A nanobody against a DUF3768 domain-containing protein

The surface we are looking at is a helix, a neighbouring strand and a short loop on a DUF3768 domain-containing protein from Alphaproteobacteria. Our binder, a nanobody, lies across all three. Every structure here is modelled, and every effect on binding comes from a computed assessment of the interface, with no experiment behind it.

Here is the target: MPKAPKGSKQESCAKTPEEQTLIRIRTLNDHLRQSGQGGRIVITHGVSALGRGAFFQIRYAIAQHTRFTNDNDPHGAHDFGTLAYQNLQILWKIDYYDLEMEYHSIDPANSDITIRVLTIMLASEY

And here is the starting nanobody: QVQLQESGGGLVQAGGSLRLSCAASGSISSLNVMGWYRQAPGKLRELVAAIYGEEWIYYADSVKGRFTISRDNAKNTVYLQMNSLKAEDTAVYYCNAFRIDGNTLEEYWGQGTQVTVSS

Backbone model:
Amino acid sequence: MPKAPKGSKQESCAKTPEEQTLIRIRTLNDHLRQSGQGGRIVITHGVSALGRGAFFQIRYAIAQHTRFTNDNDPHGAHDFGTLAYQNLQILWKIDYYDLEMEYHSIDPANSDITIRVLTIMLASEY
Amino acid sequence: QVQLQESGGGLVQAGGSLRLSCAASGSISSLNVMGWYRQAPGKLRELVAAIYGEEWIYYADSVKGRFTISRDNAKNTVYLQMNSLKAEDTAVYYCNAFRIDGNTLEEYWGQGTQVTVSS
């Protein structure tokens, strides 16, 4: 019975065009979520009504979010998440629009033709 | 529209002190929350301290008791007094601010100031 090979160098990562596209989308989404740059961040009335201190804590928690799973992030784009704030469930999501805000972008990886919008809301408002 | 300018970084020996400043200018009338983040090479940007109104001050656990954030509303300036500096405090420090305009959140960042703590 042949034994498993010892410690050979792993093949270098080669990324498919589809993986490259996903990584670019994820990078743009993370940039918007973490820094507020590269898109628009909008909040719902329910979140705004919580007050400035509550909103800051929610905004920071969203920026620091790292738990993405197949259930909540099935495509790996980092474009949706939830968190608990006190006894409320907060939801955030990123949507991709064309430059006229009429349809979804045809290419979310291309920031020149995409308006990226992160929306922060109470889960009850979804 | 809003510009944030950091100053006060530099090289300091471990155990020393620095005071960072972040001055806000431009359309600042509703700019409510200001804070300090830092990023060391190869690490994620992390929140260090933040202040809004008279209601709330936050410190990361790694800096509590050593760093103090304060605000001079007349100068639209926030300060970070950094005492008892350690090598692990070495990073680029960024000022951040945000406001809500209607239902839109606007966030602003400075260019960053280097803090280097030599052992």

Numbering runs sequentially along each chain, without an antibody scheme, and residues are the binder's unless I assign them to the target. At the outset, V33, L47, A50, W56 and F98 gather around F56 on the target's helix. In CDR3, N103 and L105 make backbone hydrogen bonds to the target's strand, while E107 and framework W109 reach its loop. Each step edits the best design so far, which I call the parent.

1. We begin in CDR3 with I100S and E107L, and get a predicted loss. In the parent, I100 touches target I43, and E107 forms a salt bridge with target R59. Leucine cannot keep that charge pair, and the nanobody adopts a different pose, with S100 against target Y60 and A61, and L107 against target Q57 and Q86. Either edit could be responsible, and we keep neither.

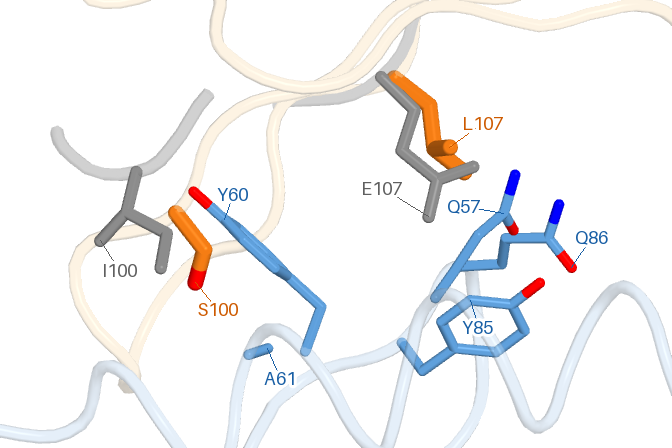
I100S and E107L near target Q57, Y60, A61 and Q86, with the old binder laid onto the new pose, old side chains gray, new ones orange and target residues blue. Only one of the repeated predictions is pictured each time, with dashes for its possible hydrogen bonds; only those that persist from model to model count as bonds in the text.

2. Next come A50L in CDR2 and L105N in CDR3, for a large predicted loss. The parent's A50 sits against target F56, and L105 against target I41, F55 and R59. The variant cannot be placed reliably, so crowding at 50 and a polar amide in a greasy spot at 105 are only possible explanations.

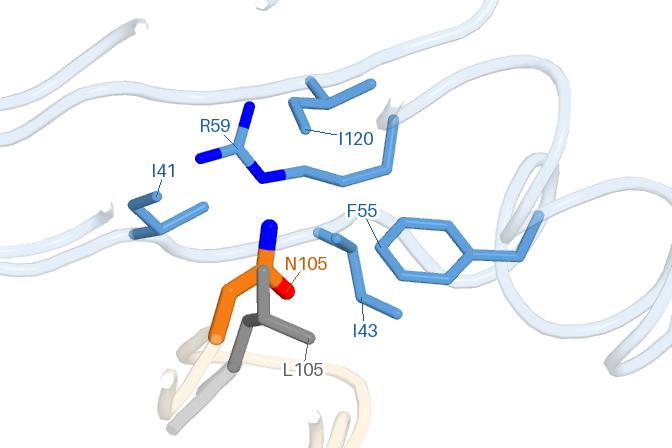
L105N, laid onto the earlier design's pose, beside target I41, I43, F55 and R59.

3. N103G and L105V, both in CDR3, bring a predicted gain. The backbone hydrogen bonds to target I43 and I41 survive, and valine still meets target I41 and F55, though no longer R59. Valine favors extended strands and glycine eases turns, so either may help the loop lie along the target. This pair is carried forward.

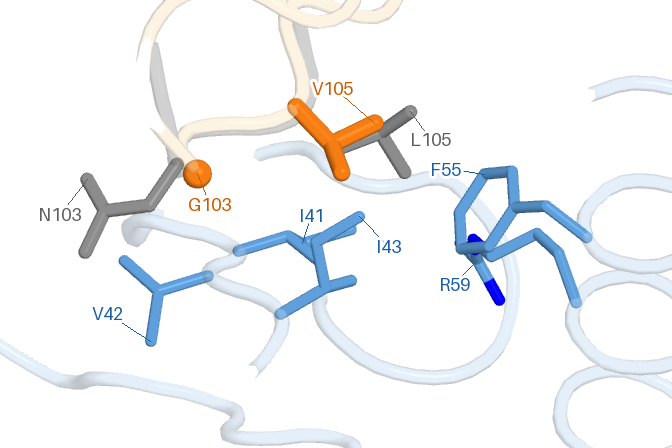
N103G and L105V with target I41, V42, I43, F55 and R59.

4. With A50I in CDR2 and I100L in CDR3, we see a predicted loss. Position 50 still touches target F56, and position 100 touches target F55, as it does in this parent. Elsewhere, V33 loses contact with target F56. Perhaps the bulkier residue at 50 displaces it, but we cannot separate the edits.

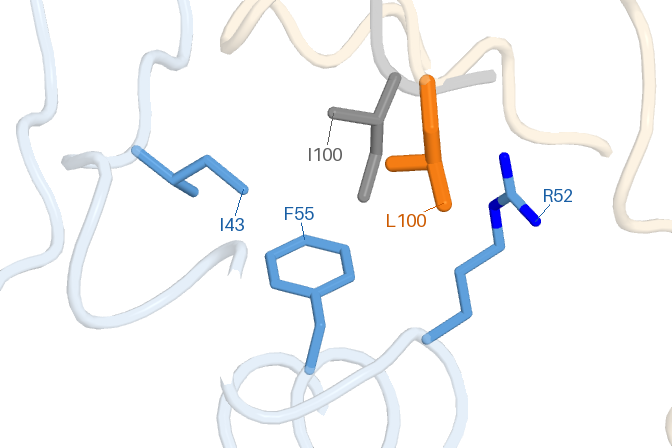
I100L beside target I43, R52 and F55.

5. G103W, alone in CDR3, leaves predicted binding about the same. The backbone hydrogen bond to target I43 persists, and the indole finds no new partner, while W109 slips off target Q37. This position seems to work through its main chain. The parent keeps glycine.

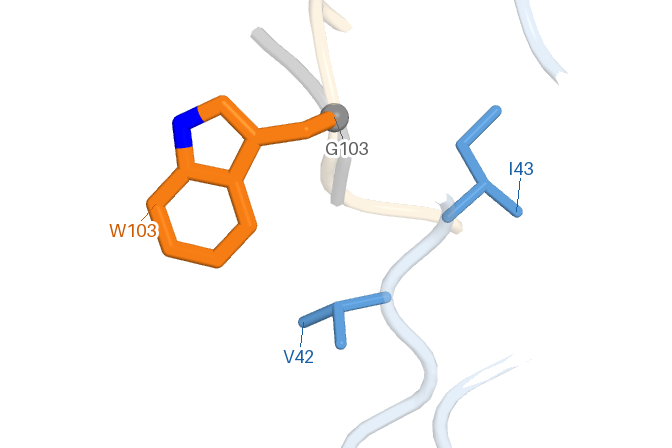
G103W next to target V42 and I43.

6. Now Y52L, in CDR2, gives a predicted gain. Both tyrosine and leucine rest against the target's R52, so the contacts alone don't explain it. A smaller aliphatic side chain may fit the arginine's hydrocarbon stem more comfortably. Here the credit belongs to a single edit, and it joins the parent.

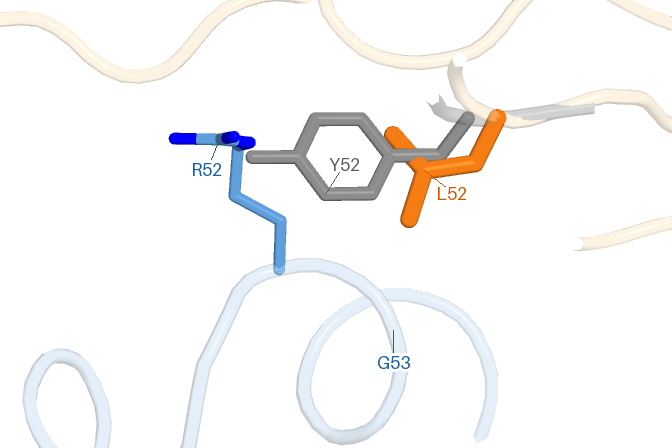
Y52L with target R52 and G53.

7. In CDR1, N32T makes essentially no predicted difference. Asparagine and threonine both lie against target R52, suggesting that either small polar side chain will serve there. We stay with asparagine.

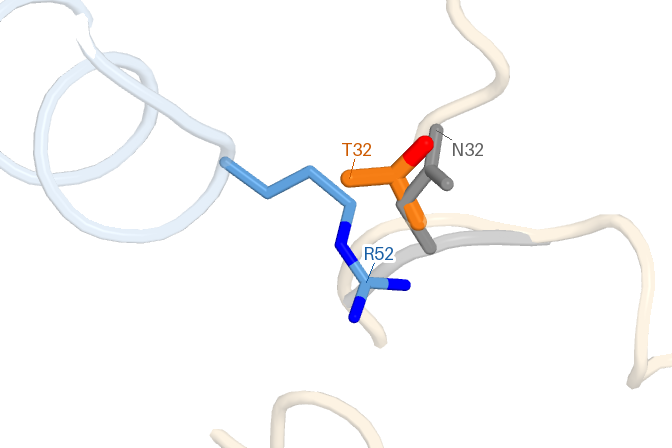
N32T beside target R52.

8. This step combines N32S, L52A and V105P, one in each CDR, and the predicted loss is large. No dependable pose emerges. In the parent, V105 hydrogen-bonds to the backbone of target I41, and proline, lacking an amide hydrogen, could disrupt that pairing. The other edits shorten side chains that touch target R52, so they may contribute too.

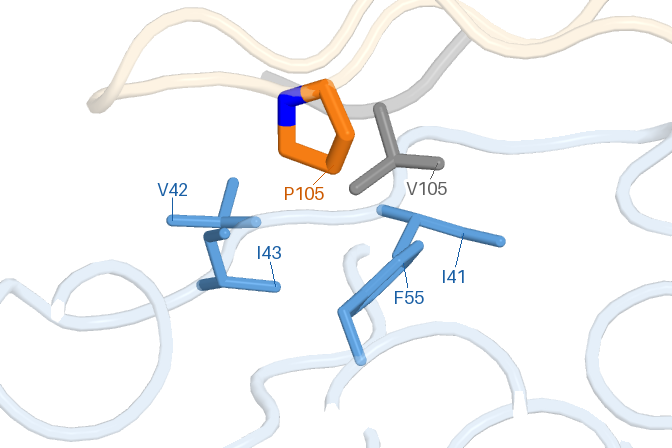
V105P with target I41, V42, I43 and F55.

9. The CDR3 edits I100V and T104I produce a predicted loss. Valine keeps isoleucine's contacts with target I43 and F55, and position 104 only grazes target I41 and V42 before and after. Valine may fill the space less completely, but the unchanged partners offer no clear explanation.

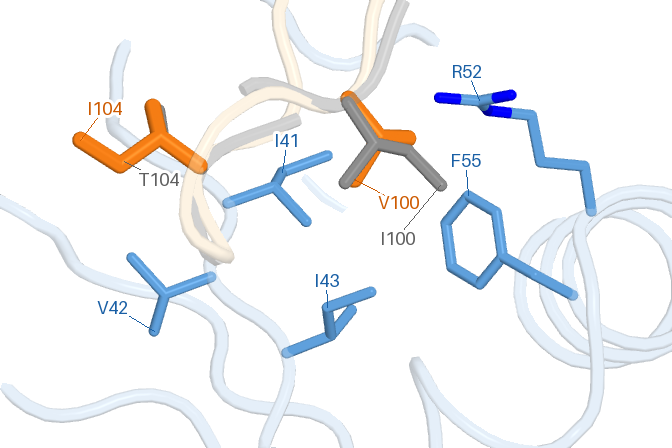
I100V and T104I near target I41, V42, I43 and F55.

10. Then we have V33L, W56M and F98I, again one per CDR, and a predicted gain. All three old side chains touch target F56, and F98 also meets target F55. Afterwards, M56 lies against target G53, while L33 merely brushes target R52 and I98 brushes target F55. Removing bulky rings may relieve crowding around the helix, although no single edit can claim the benefit. All three enter the parent.

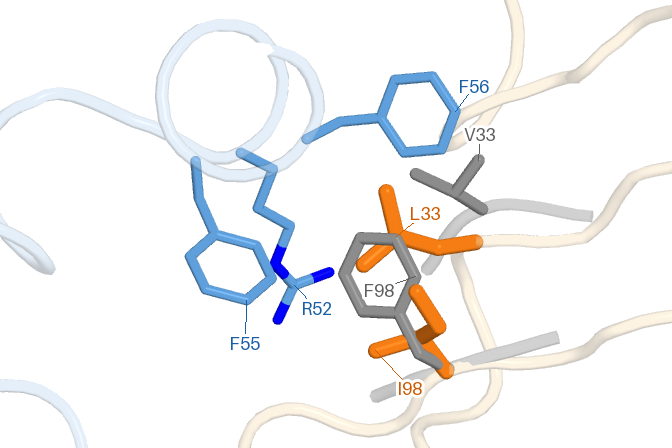
V33L and F98I around target R52, F55 and F56.

11. Pairing Y58V in CDR2 with I98E in CDR3 leads to a predicted loss. The parent's Y58 lies against target F56 and Q57 and hydrogen-bonds to the latter. Valine has no hydroxyl, and touches target F56 and Y60. E98 gains a salt bridge to target R59, but the pose shifts, taking framework Y37 off target Y60 and L47 off target F56. The new charge pair apparently fails to repay those losses.

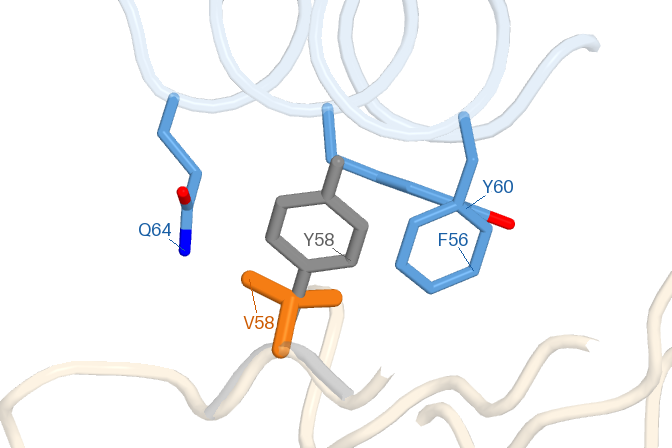
Y58V near target F56, Y60 and Q64, with the old binder laid onto the new pose.

12. I100V now appears by itself, and the result is a predicted loss. Position 100 still touches target F55, but nearby V105 loses contact with target I43. Isoleucine's extra carbon may help hold this hydrophobic cluster together, which would also fit step 9.

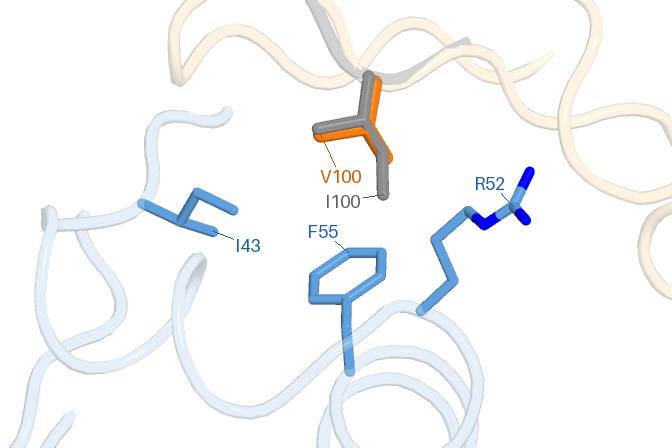
I100V beside target I43, R52 and F55.

13. I57T in CDR2, with I98E and E107I in CDR3, comes out about level in predicted binding. The salt bridge to target R59 passes from position 107 to 98, while I107 stays against target G36. T57 skims target F56, where isoleucine had no steady partner. The pose shifts, bringing L31 and L33 onto the target's helix as N32, Y37 and L47 give up contacts there. These exchanges seem to cancel, and the parent stands.

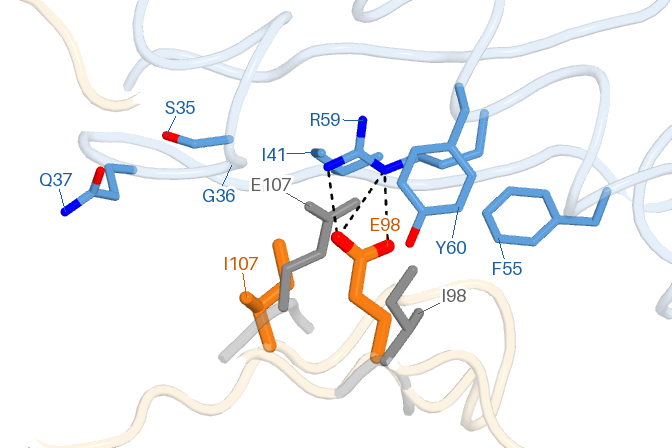
I98E and E107I with target G36, Q37, F55 and R59.

14. With M56F and Y58N in CDR2 and T104L in CDR3, the prediction hardly moves. Position 56 trades target G53 for target F56, and position 104 stays at the fringe of the target's strand. N58 lacks tyrosine's hydrogen bond to target Q57, and N32 leaves target R52. The new aromatic contact might offset those losses. None of these edits is kept.

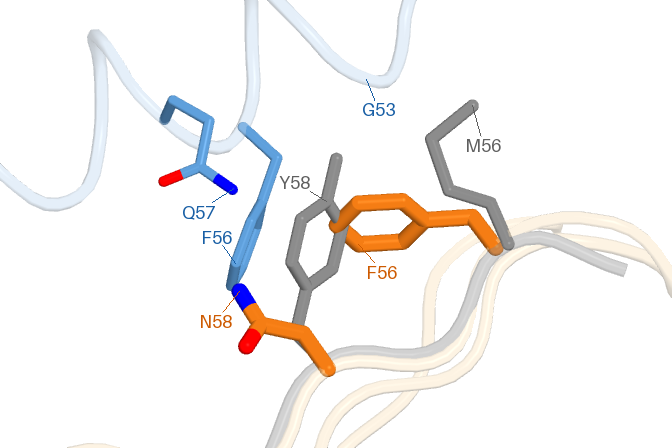
M56F and Y58N near target G53, F56 and Q57.

15. Putting Y58V together with I100V causes a large predicted loss. As in step 12, V100 stays on target F55 while V105 loses target I43. V58 still reaches target F56 but gives up Q57 altogether. Because I100V alone costs less in the same parent, Y58V appears to add its own penalty, plausibly through the missing ring and hydrogen bond.

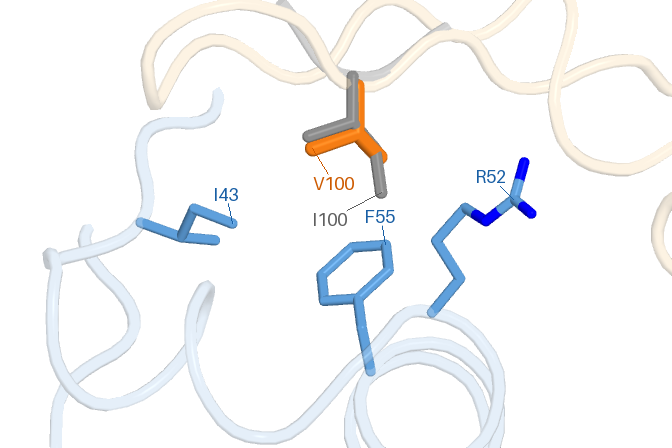
I100V with target I43, R52 and F55.

16. Within CDR3, I98T, G103A and V105S amount to a large predicted loss. The parent's V105 nestles among target I41, I43 and F55, with G103 bonded to the strand and I98 at the edge of the contact. The variant has no trustworthy pose to inspect. Serine would probably suit that nonpolar patch poorly, echoing asparagine in step 2, though neither is tested alone.

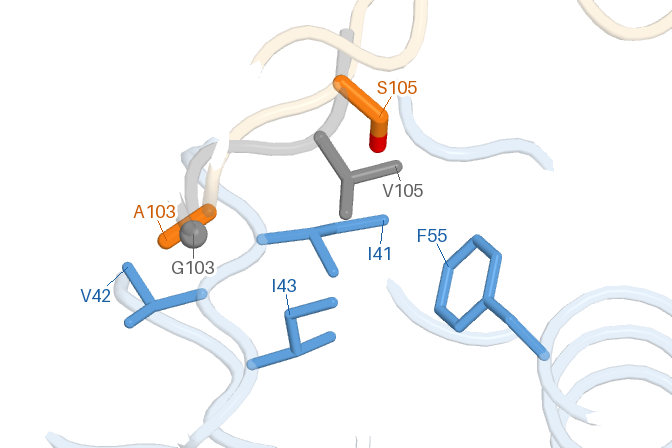
G103A and V105S beside target I41, V42, I43 and F55.

17. For L33F in CDR1, with I100K and E107Y in CDR3, the predicted loss is large. L33 only just reaches target R52 in the parent, and the variant's placement is too uncertain to show where a ring would go. Lysine would put a charge beside target F55, and tyrosine would remove the salt bridge to target R59. Any of these could matter.

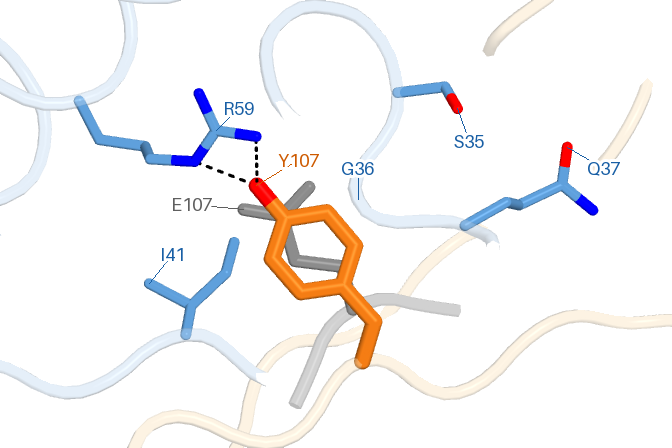
E107Y near target S35, G36, Q37 and R59.

18. I98E on its own yields a large predicted loss. Like isoleucine, glutamate grazes target F55, and it approaches target R59 without the salt bridge seen in steps 11 and 13. I100 gains a backbone hydrogen bond to target R52, but Y58 loses its packing against target Q57, and V105 leaves target I43. An unpaired charge is a plausible cause, perhaps because E107 already claims the arginine.

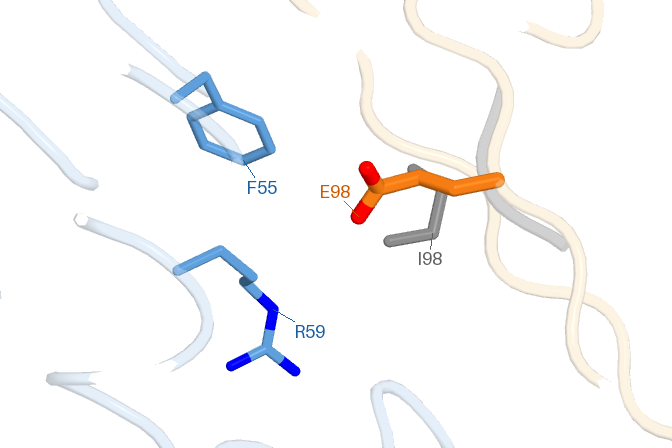
I98E with target F55 and R59.

The best design overall is therefore the one from step 10. It carries V33L, Y52L, W56M, F98I, N103G and L105V, with a large predicted gain over the start and a confidently modelled interface.

Here is its sequence: QVQLQESGGGLVQAGGSLRLSCAASGSISSLNLMGWYRQAPGKLRELVAAILGEEMIYYADSVKGRFTISRDNAKNTVYLQMNSLKAEDTAVYYCNAIRIDGGTVEEYWGQGTQVTVSS

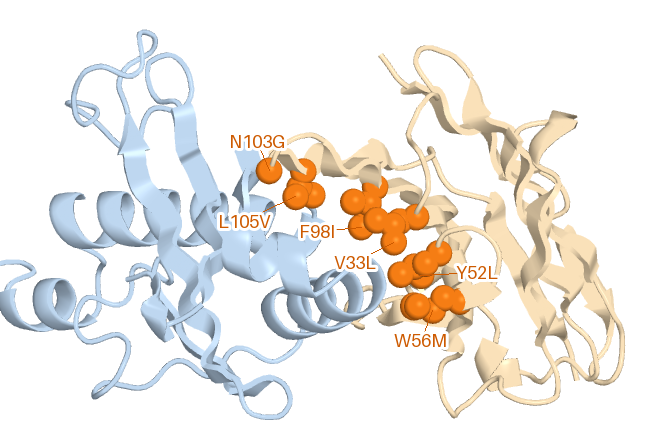
The whole final complex, with the target pale blue, the binder pale orange and side chains that differ from the start as orange spheres.

So what does this target want? Along its strand, the predictions favor backbone pairing from binder positions 103 and 105 to target I43 and I41. Position 103 accepts glycine or tryptophan, while valine at 105 and isoleucine at 100 supply branched, nonpolar cover for target F55. They also favor an acidic partner for target R59, supplied here by E107, with W109 against target S35 and Q37.

Along the helix, the predictions favor leucine over tyrosine at 52, and the combination of L33, M56 and I98. Y37, L47, A50 and L52 cover target F56 and Y60 between them, and Y58 offers both a ring for target F56 and a hydrogen bond to target Q57.

They argue against shortening I100 to valine, against valine at 58, and against glutamate at 98 while E107 remains. Polar residues or proline at 105, larger side chains at 50, and leaving target R59 without an acid also look unfavorable, though that evidence comes only from combined edits.